# Side-chain replacements in a minibinder for a bacterial Pleckstrin homology domain-containing protein

The target was a bacterial Pleckstrin homology domain-containing protein.

Target sequence: MFTIPVGDLINSYDGDSKIFSFDGEVFDGFYEDLKFLKPLLFTIKLIVIEDGIHGIFTNFSTEVSYENKKTGISIPEFERIWKTQIDPLDGDDINLVNTKNMTIDLKNVIREEIIMAFHSQNL

Starting binder sequence: RRPSRLINGMTLAAQLRAREIDNLARKLAPLMVIAVRKGKVPEVMPLYRMMVGNEPGDREEFLRRFFAYMPELLAQ

In silico complex, binder last:
């Protein structure tokens, strides 16, 4: 669902970019701990950089049920990086391009940002 | 020839990773302050552990920034 093919982009010039948009339902059980009550909306700009892809999410919005609370989520902008190879000092939490099929996966990044936004509103 | 580009010394990927770590520390420090004030630290500890990682470089940079923001927020 949240897998983006990036093979053409990675083989492009540094600074080249592509824009993808998502507007759709996230089915129940896709995340064990999140239920989406509204369609998930976001735009992501993927920018080629040396040794990776820089992603900028914009206009990220939905409504979720988490920990039995309903919360509206609206995040104007956030960013992540996917590296093509791990450095010796990177932690296990670093996002990587899947070089077997030349994709990036947004699933965990989306969950992380929603849970941070949830706590910012409900603590 | 400008040594300033060499003095920066970082690839763009390294600069963006450092910014990613700073952004996460800026988001998590206020949450920890709120959690401390409300007695809800256990609720946010999984987010803290998710963001810290387990390798020295990223963990050290995150903790340095996180602890730089925490005292100022707690003083408010």
């Amino acid at each position: 669902m949240f897998t983006i093919p990036v093979g053409d982009l990675i083989n492009s010039y540094d600074g080249d970019s592509k824009i993808f948009s998502f507007d759709g339902e996230v089915f129940d059980g896709f995340y064990e701990d999140l239920k989406f009550l509204k369609p998930l909306l976001f735009t992501i700009k993927l920018i080629v950089i040396e040794d990776g892809i820089h992603g900028i999410f914009t206009n990220f919005s939905t409504e979720v049920s988490y920990e039995n609370k309903k919360t509206g989520i609206s995040i104007p902008e956030f960013e992540r990086i996917w590296k093509t190879q791990i450095d010796p000092l990177d932690g296990d939490d670093i996002n990587l391009v899947n070089t077997k099929n030349m994709t990036i996966d947004l699933k965990n990044v989306i969950r992380e940002e929603i849970i941070m936004a949830f706590h910012s509103q409900n603590l | 020839r400008r040594p300033s580009r060499l003095i920066n010394g970082m690839t763009l990927a390294a600069q963006l990773r450092a910014r990613e770590i700073d952004n996460l520390a800026r988001k998590l420090a206020p949450l920890m302050v709120i959690a401390v004030r409300k007695g809800k630290v256990p609720e946010v500890m999984p987010l803290y552990r998710m963001m810290v990682g387990n390798e020295p470089g990223d963990r050290e940079e995150f903790l340095r920034r996180f602890f730089a923001y925490m005292p100022e927020l707690l003083a408010q």

All structures and outcomes here were predicted by computer, and none was measured in an assay.

## Helix 1 and the loop after helix 2

The first mutant carried K38L, with the starting design as the reference. Binder K38, in helix 1, lay against target L123 and hydrogen-bonded to its backbone. The variant's predicted affinity decreased, and it was set aside. It could not be placed reliably on the target, but leucine's inability to donate a side-chain hydrogen bond is a plausible cause.

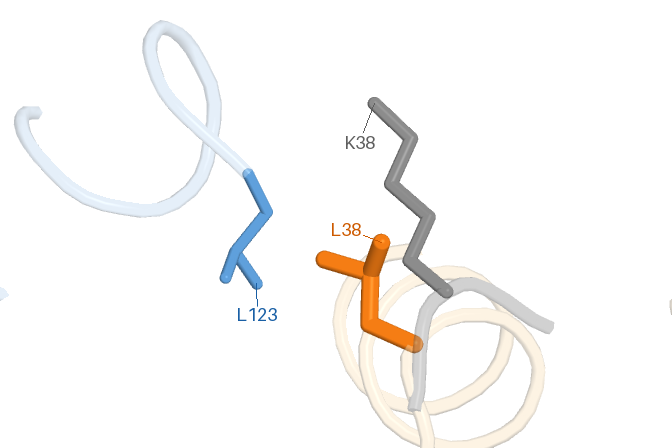
K38L overlaid on the reference pose beside target L123, with the old side chain gray, the new one orange and the target blue. Only one of the repeated predictions is pictured each time, with dashes for its possible hydrogen bonds; only those that persist from model to model count as bonds in the text.

R17Q+R19E+N23Q altered three positions in helix 1. Binder R17 had touched target I81 and I94 and formed a salt bridge with D93, while binder R19 paired with target E79, which binder N23 only grazed. The replacements rendered the binder much less sticky in the model and were dropped. No dependable pose emerged. Removing two positive charges and placing an acid near target E79 probably contributed.

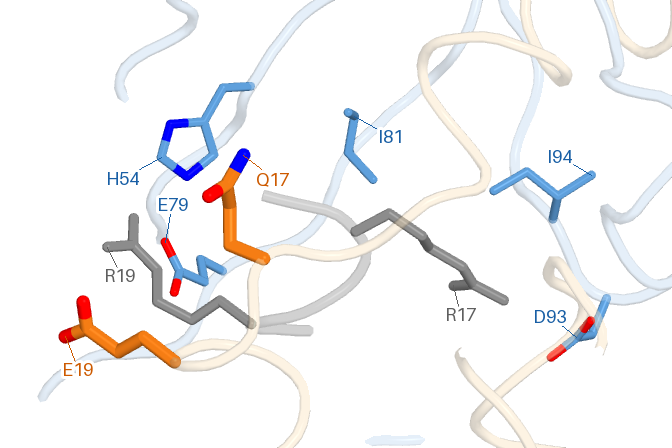
R17Q and R19E overlaid on the reference pose near target E79, I81, D93 and I94.

Next came E20H+K27R+P56K. Binder E20 had rested on target R80 and hydrogen-bonded to the I81 backbone. Binder K27 had paired with target E113 and touched M116, and binder P56, in the loop, made no lasting contact. The change increased predicted affinity, and this mutant became the reference. Binder H20 retained only the R80 contact, binder R27 kept both of lysine's partners despite nearing target R80, and binder K56 brushed target D90, G91 and D92. Positive charge may have suited that acidic loop, although no replacement was tested alone.

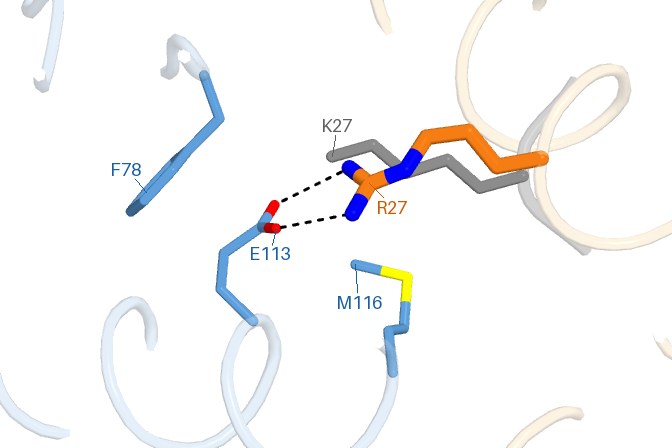
K27R with target F78, E113 and M116.

E55R changed a loop residue that had no persistent target contact in the reference. In the modelled complex, the variant bound far more favorably, and it became the new reference. Binder R55 formed a salt bridge with target E112, despite lying near target R80. Elsewhere, binder T11, A13 and R17 gained contacts with target E50, I49 and D51, respectively. The charge reversal probably supplied an attraction while removing an acid from an acidic neighborhood.

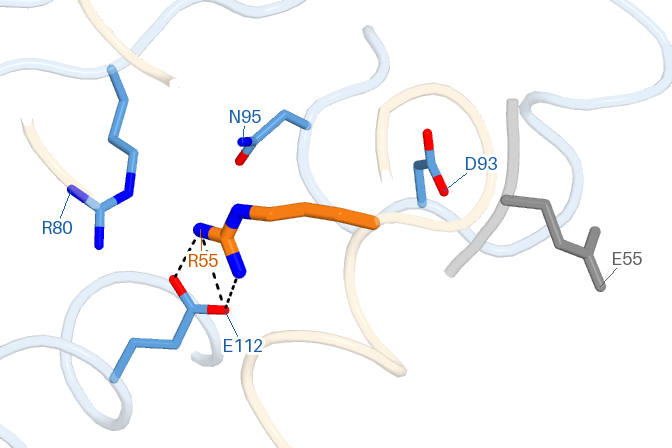
E55R with target R80, D93, N95 and E112, the old binder overlaid on the new pose.

## The target-facing side of helix 1

In R1K+A13N+L31P, the replaced binder residues had three separate roles. R1 had paired with target D14 and hydrogen-bonded to the I10 backbone, A13 had touched target I49, and L31 had nestled against target H119 and L123. The mutant's predicted binding ranked far below the reference, which was retained. The pose shifted: binder K1 had no stable partner, N13 made only glancing contacts, and P31 met target S120. Proline may have distorted the helix, but its effect was not isolated.

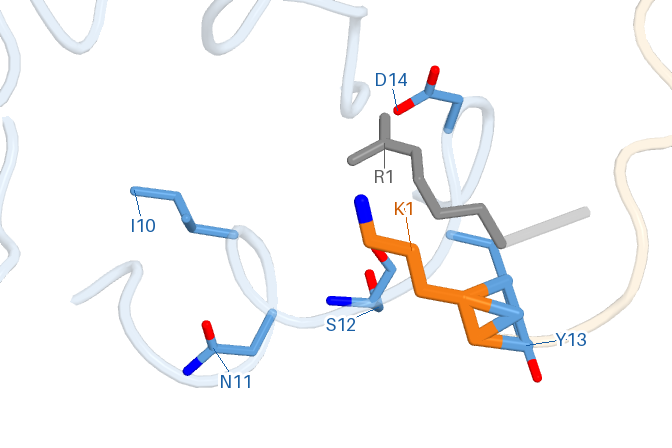
R1K with target I10, Y13 and D14, the old binder overlaid on the new pose.

R17V+H20I+A35M introduced three nonpolar side chains. Binder R17 had paired with target D51 and touched I81 and K83, binder H20 had rested on target R80, and binder A35 had skimmed target L123. The variant was predicted to bind about as well and was not adopted. Binder V17 kept the I81 and K83 contacts, I20 spread across target E79, R80 and I81, and M35 remained peripheral. Added packing may have offset the missing salt bridge.

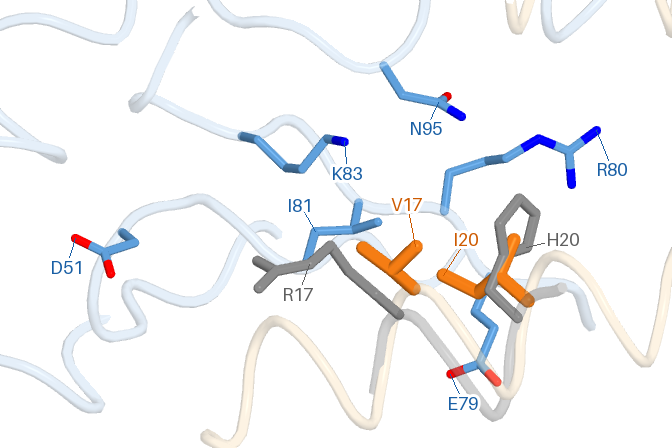
R17V and H20I with target D51, E79, R80, I81 and K83.

L31Y replaced only the binder leucine lying against target H119 and L123. Predicted affinity fell sharply, so the reference stood. The tyrosine settled on target S120, the pose moved, and distant binder L16 lost target I49 and I81. The site appeared to accommodate a branched aliphatic group better than a large, hydroxyl-bearing ring.

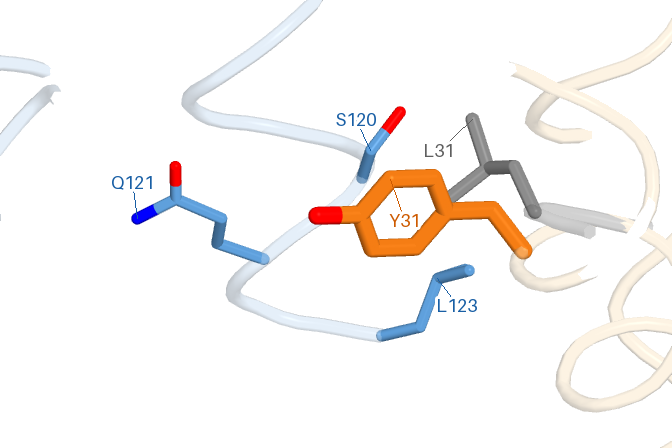
L31Y with target S120, Q121 and L123, the old binder overlaid on the new pose.

H20Y+R27Y+N54L affected the binder's contacts from H20 to target R80 and from R27 to target E113 and M116. It also removed binder N54, in helix 2, which packed against target I94, shared a backbone hydrogen bond with it and hydrogen-bonded to target E112. The mutant was computed to be much less sticky and was discarded. Its pose was uncertain, but neither tyrosine's neutral ring nor leucine could have reproduced the original bonds to the two glutamates.

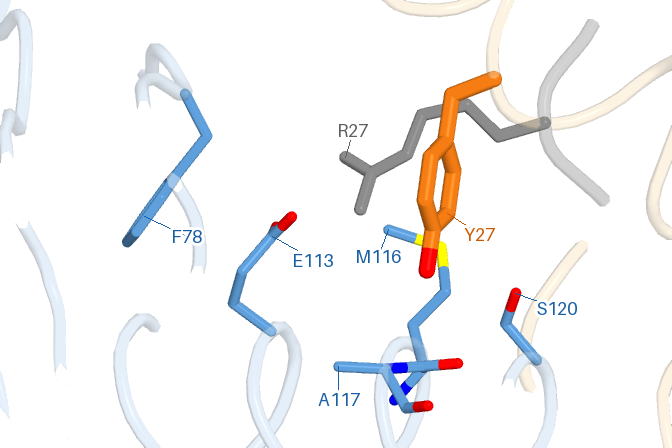
R27Y with target F78, E113, M116 and S120.

## The N-terminal loop, helix 2 and neighboring positions

R1M+K40M+K56P removed three positive charges from the binder. R1 had engaged target I10 and D14, K40 had touched target L123, and K56 now had a salt bridge to target D92 and a backbone hydrogen bond to D93. The change greatly decreased predicted affinity and was not kept. Binder M40 still touched L123, but M1 was disengaged and P56 only brushed target L89. The loss of two charge pairs was a likely cause.

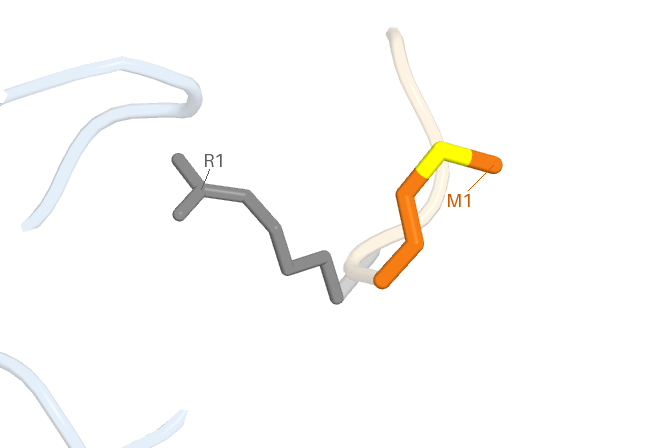
R1M with the old binder overlaid on the new pose and no target residue close enough to be drawn.

R2L+A13S+R27F replaced binder R2, which had no regular partner, A13, which touched target I49, and R27, which engaged target E113 and M116. The variant bound far less favorably in the prediction, leaving the reference unchanged. No reliable pose was obtained. Phenylalanine could not pair with target E113, and serine may have been too polar for the contact with target I49.

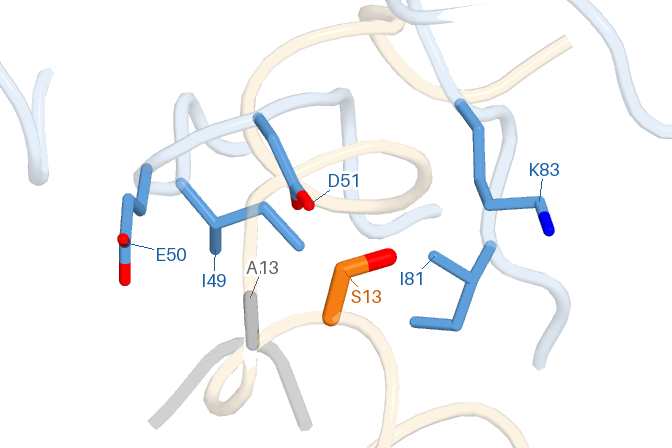
A13S overlaid on the reference pose near target I49, E50 and D51.

R1E+L24Y+R55K altered the contacts of binder R1 with target I10 and D14, binder L24 with target M116, and binder R55 with target E112. Its predicted binding ranked far below the reference, and it was dropped. Binder E1 found no steady partner, while Y24 touched target E112 and M116. Binder K55 lay against target D90 and D92, near K83, without the E112 salt bridge. Arginine's reach and broad charged group may therefore have mattered, although the other replacements confounded the comparison.

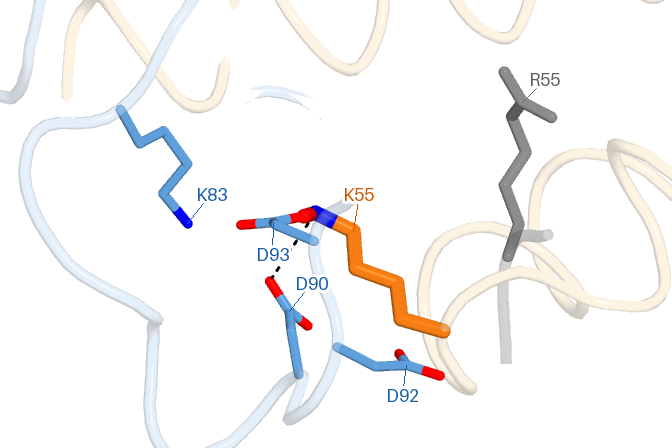
R55K with target K83, D90, D92 and D93, the old binder overlaid on the new pose.

R27M+E43Q+N54K replaced binder R27, the partner of target E113 and M116, and binder N54, the partner of target I94 and E112. Binder E43 had only skirted target E67 and H119. The variant was predicted to bind far worse and was set aside. Again, it could not be positioned with confidence. All three mutants with an uncharged residue 27 shared this result, suggesting a need for positive charge there, though each carried other replacements.

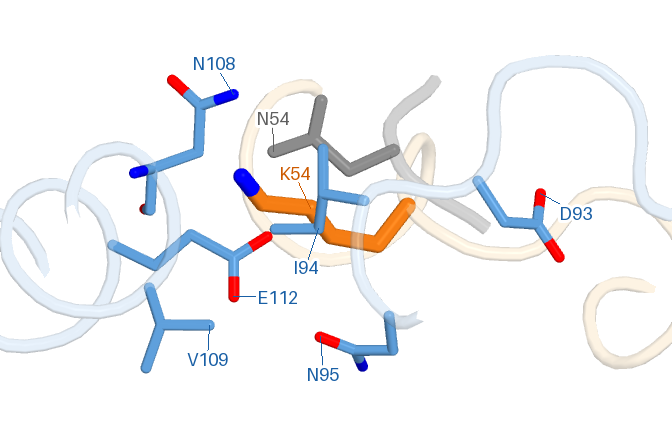
N54K overlaid on the reference pose near target I94, N108 and E112.

M51L+R55M+K56E changed binder M51, which lay on target E112 and M116, and the binder loop residues that paired with target E112 and D92. Computed affinity decreased steeply, and the reference was kept. Binder L51 preserved methionine's contacts, but M55 merely grazed target D93, and E56 brought a like charge close to target D92. Turning a positive loop negative probably explained much of the decline.

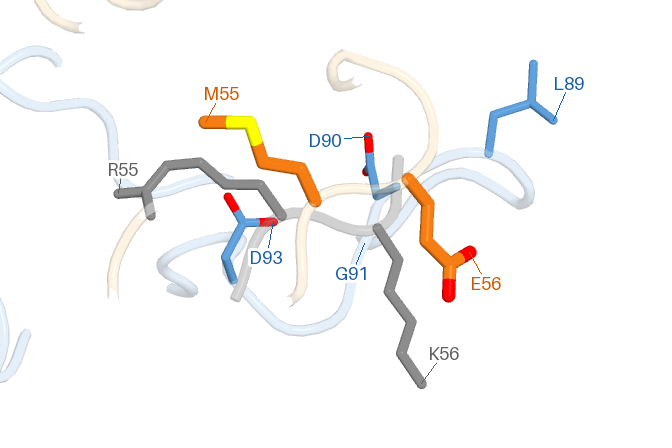
R55M and K56E with target L89, D90, G91 and D93, the old binder overlaid on the new pose.

## Contacts around target D51, R80 and H119

In S4K+A13L+L24Y, binder S4 had lightly touched target E50, binder A13 had met target I49, and binder L24 had met target M116. The replacements left predicted stickiness essentially unchanged and were not carried forward. Binder K4 paired with target D51, and L13 lay along target E50, D51 and G52. Binder Y24 hydrogen-bonded to target R80, E113 and the E79 backbone. Losses elsewhere, including binder R17's salt bridge to D51, may have cancelled these additions.

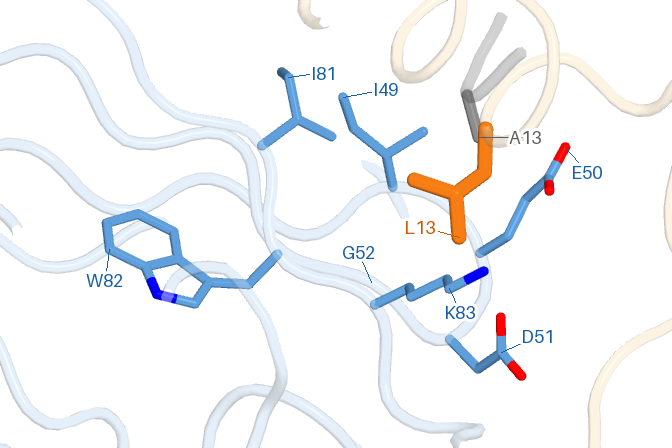
A13L with target I49, E50, D51 and G52.

L31T placed a small polar residue where the binder leucine had contacted target H119 and L123. The change markedly decreased predicted affinity and was rejected. Binder T31 hydrogen-bonded to target S120, but the pose shifted. Proline, tyrosine and threonine had all moved toward S120, which suggested that leucine's fit held the helix in register.

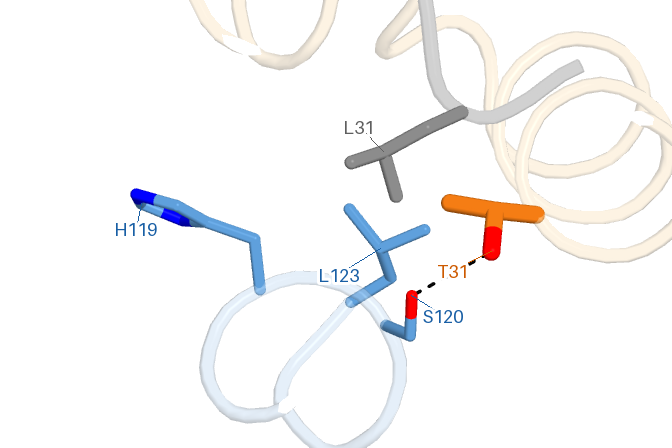
L31T with target H119, S120 and L123.

S4K was then made alone, at the binder serine that grazed target E50. In the model, it bound far less favorably than the reference and was not kept. Binder K4 again paired with target D51, while binder R17 lost that partner and binder N54 lost its backbone bond to target I94. The contacts did not fully explain so large a drop. The accompanying replacements had apparently compensated in the earlier triple mutant.

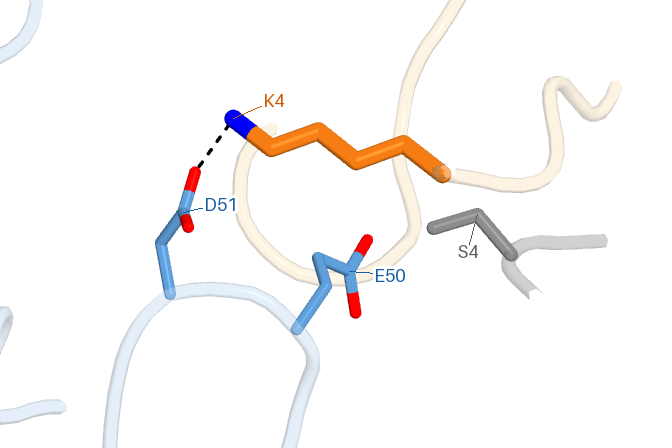
S4K with target E50 and D51.

R1L+H20Y+N54R replaced binder R1 at target I10 and D14, binder H20 at target R80, and binder N54 at target I94 and E112. Its predicted binding ranked far below the reference, which stayed in place. Binder L1 was disengaged, and Y20 still touched R80. Binder R54 formed a salt bridge with E112 but lost the I94 contacts. A compact amide may have fitted better there, although the loss at position 1 could also have been responsible.

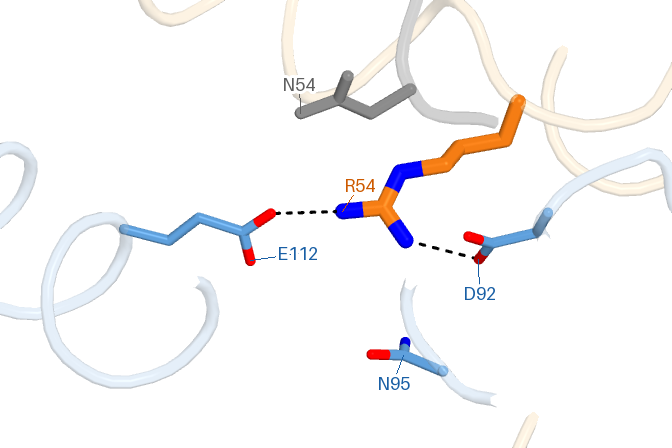
N54R with target D92, N95 and E112, the old binder overlaid on the new pose.

T11S+H20E+P71E changed binder T11, which touched and hydrogen-bonded to target E50, binder H20, which rested on target R80, and binder P71, in helix 3, which had no stable target contact. The variant was predicted to bind better and became the reference. Binder S11 only brushed target D51, and E71 stayed out of contact. The restored binder E20 lay against R80 and regained its hydrogen bond to the target I81 backbone. That bond may have helped, but the gain could not be assigned to one replacement.

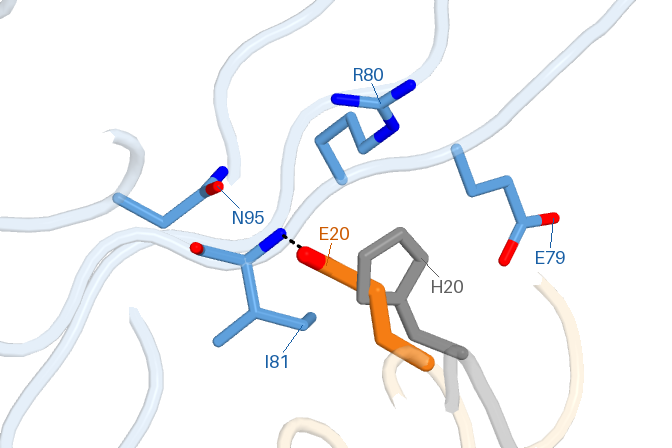
H20E with target E79, R80, I81 and N95.

## The whole interface

This last mutant was the best design overall. It differed from the start by T11S+K27R+E55R+P56K+P71E and was predicted to bind far better, with a confidently modelled interface.

Final binder sequence: RRPSRLINGMSLAAQLRAREIDNLARRLAPLMVIAVRKGKVPEVMPLYRMMVGNRKGDREEFLRRFFAYMEELLAQ

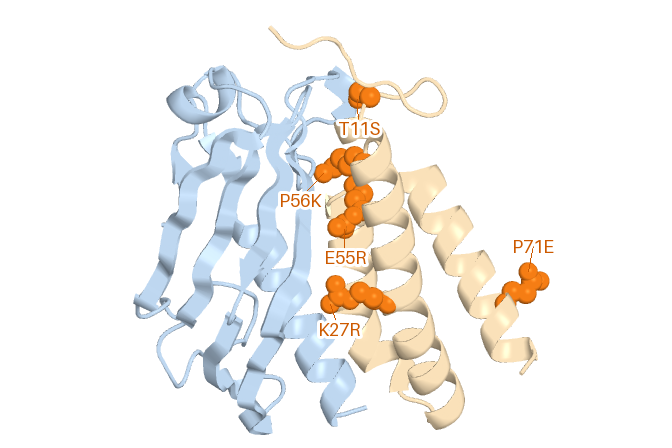
The final complex, with the target pale blue, the binder pale orange and side chains that differ from the start as orange spheres.

The predictions favored nonpolar cover for target I115, M116, H119 and L123, supplied by binder L31, I34, V44, L47, M50 and M51, with binder K38 hydrogen-bonding to the L123 backbone. Binder L12, A13 and L16 covered target I49 and I81. Single replacements supported leucine at binder position 31, lysine at 38 and, most clearly among the gains, arginine at 55 opposite target E112.

Combined replacements suggested a positive residue at binder position 27 for target E113, lysine at 56 beside the acidic target loop, asparagine at 54 for target I94 and E112, and retention of arginine at 1. Binder position 20 accepted glutamate, histidine or isoleucine against target R80, whereas tyrosine appeared only in much weaker predicted binders.

The predictions disfavored acids at binder positions 55 and 56, uncharged residues at 27, and proline, tyrosine or threonine at 31. They also argued against adding a salt bridge or hydrogen bond at the expense of existing contacts, as S4K and L31T did.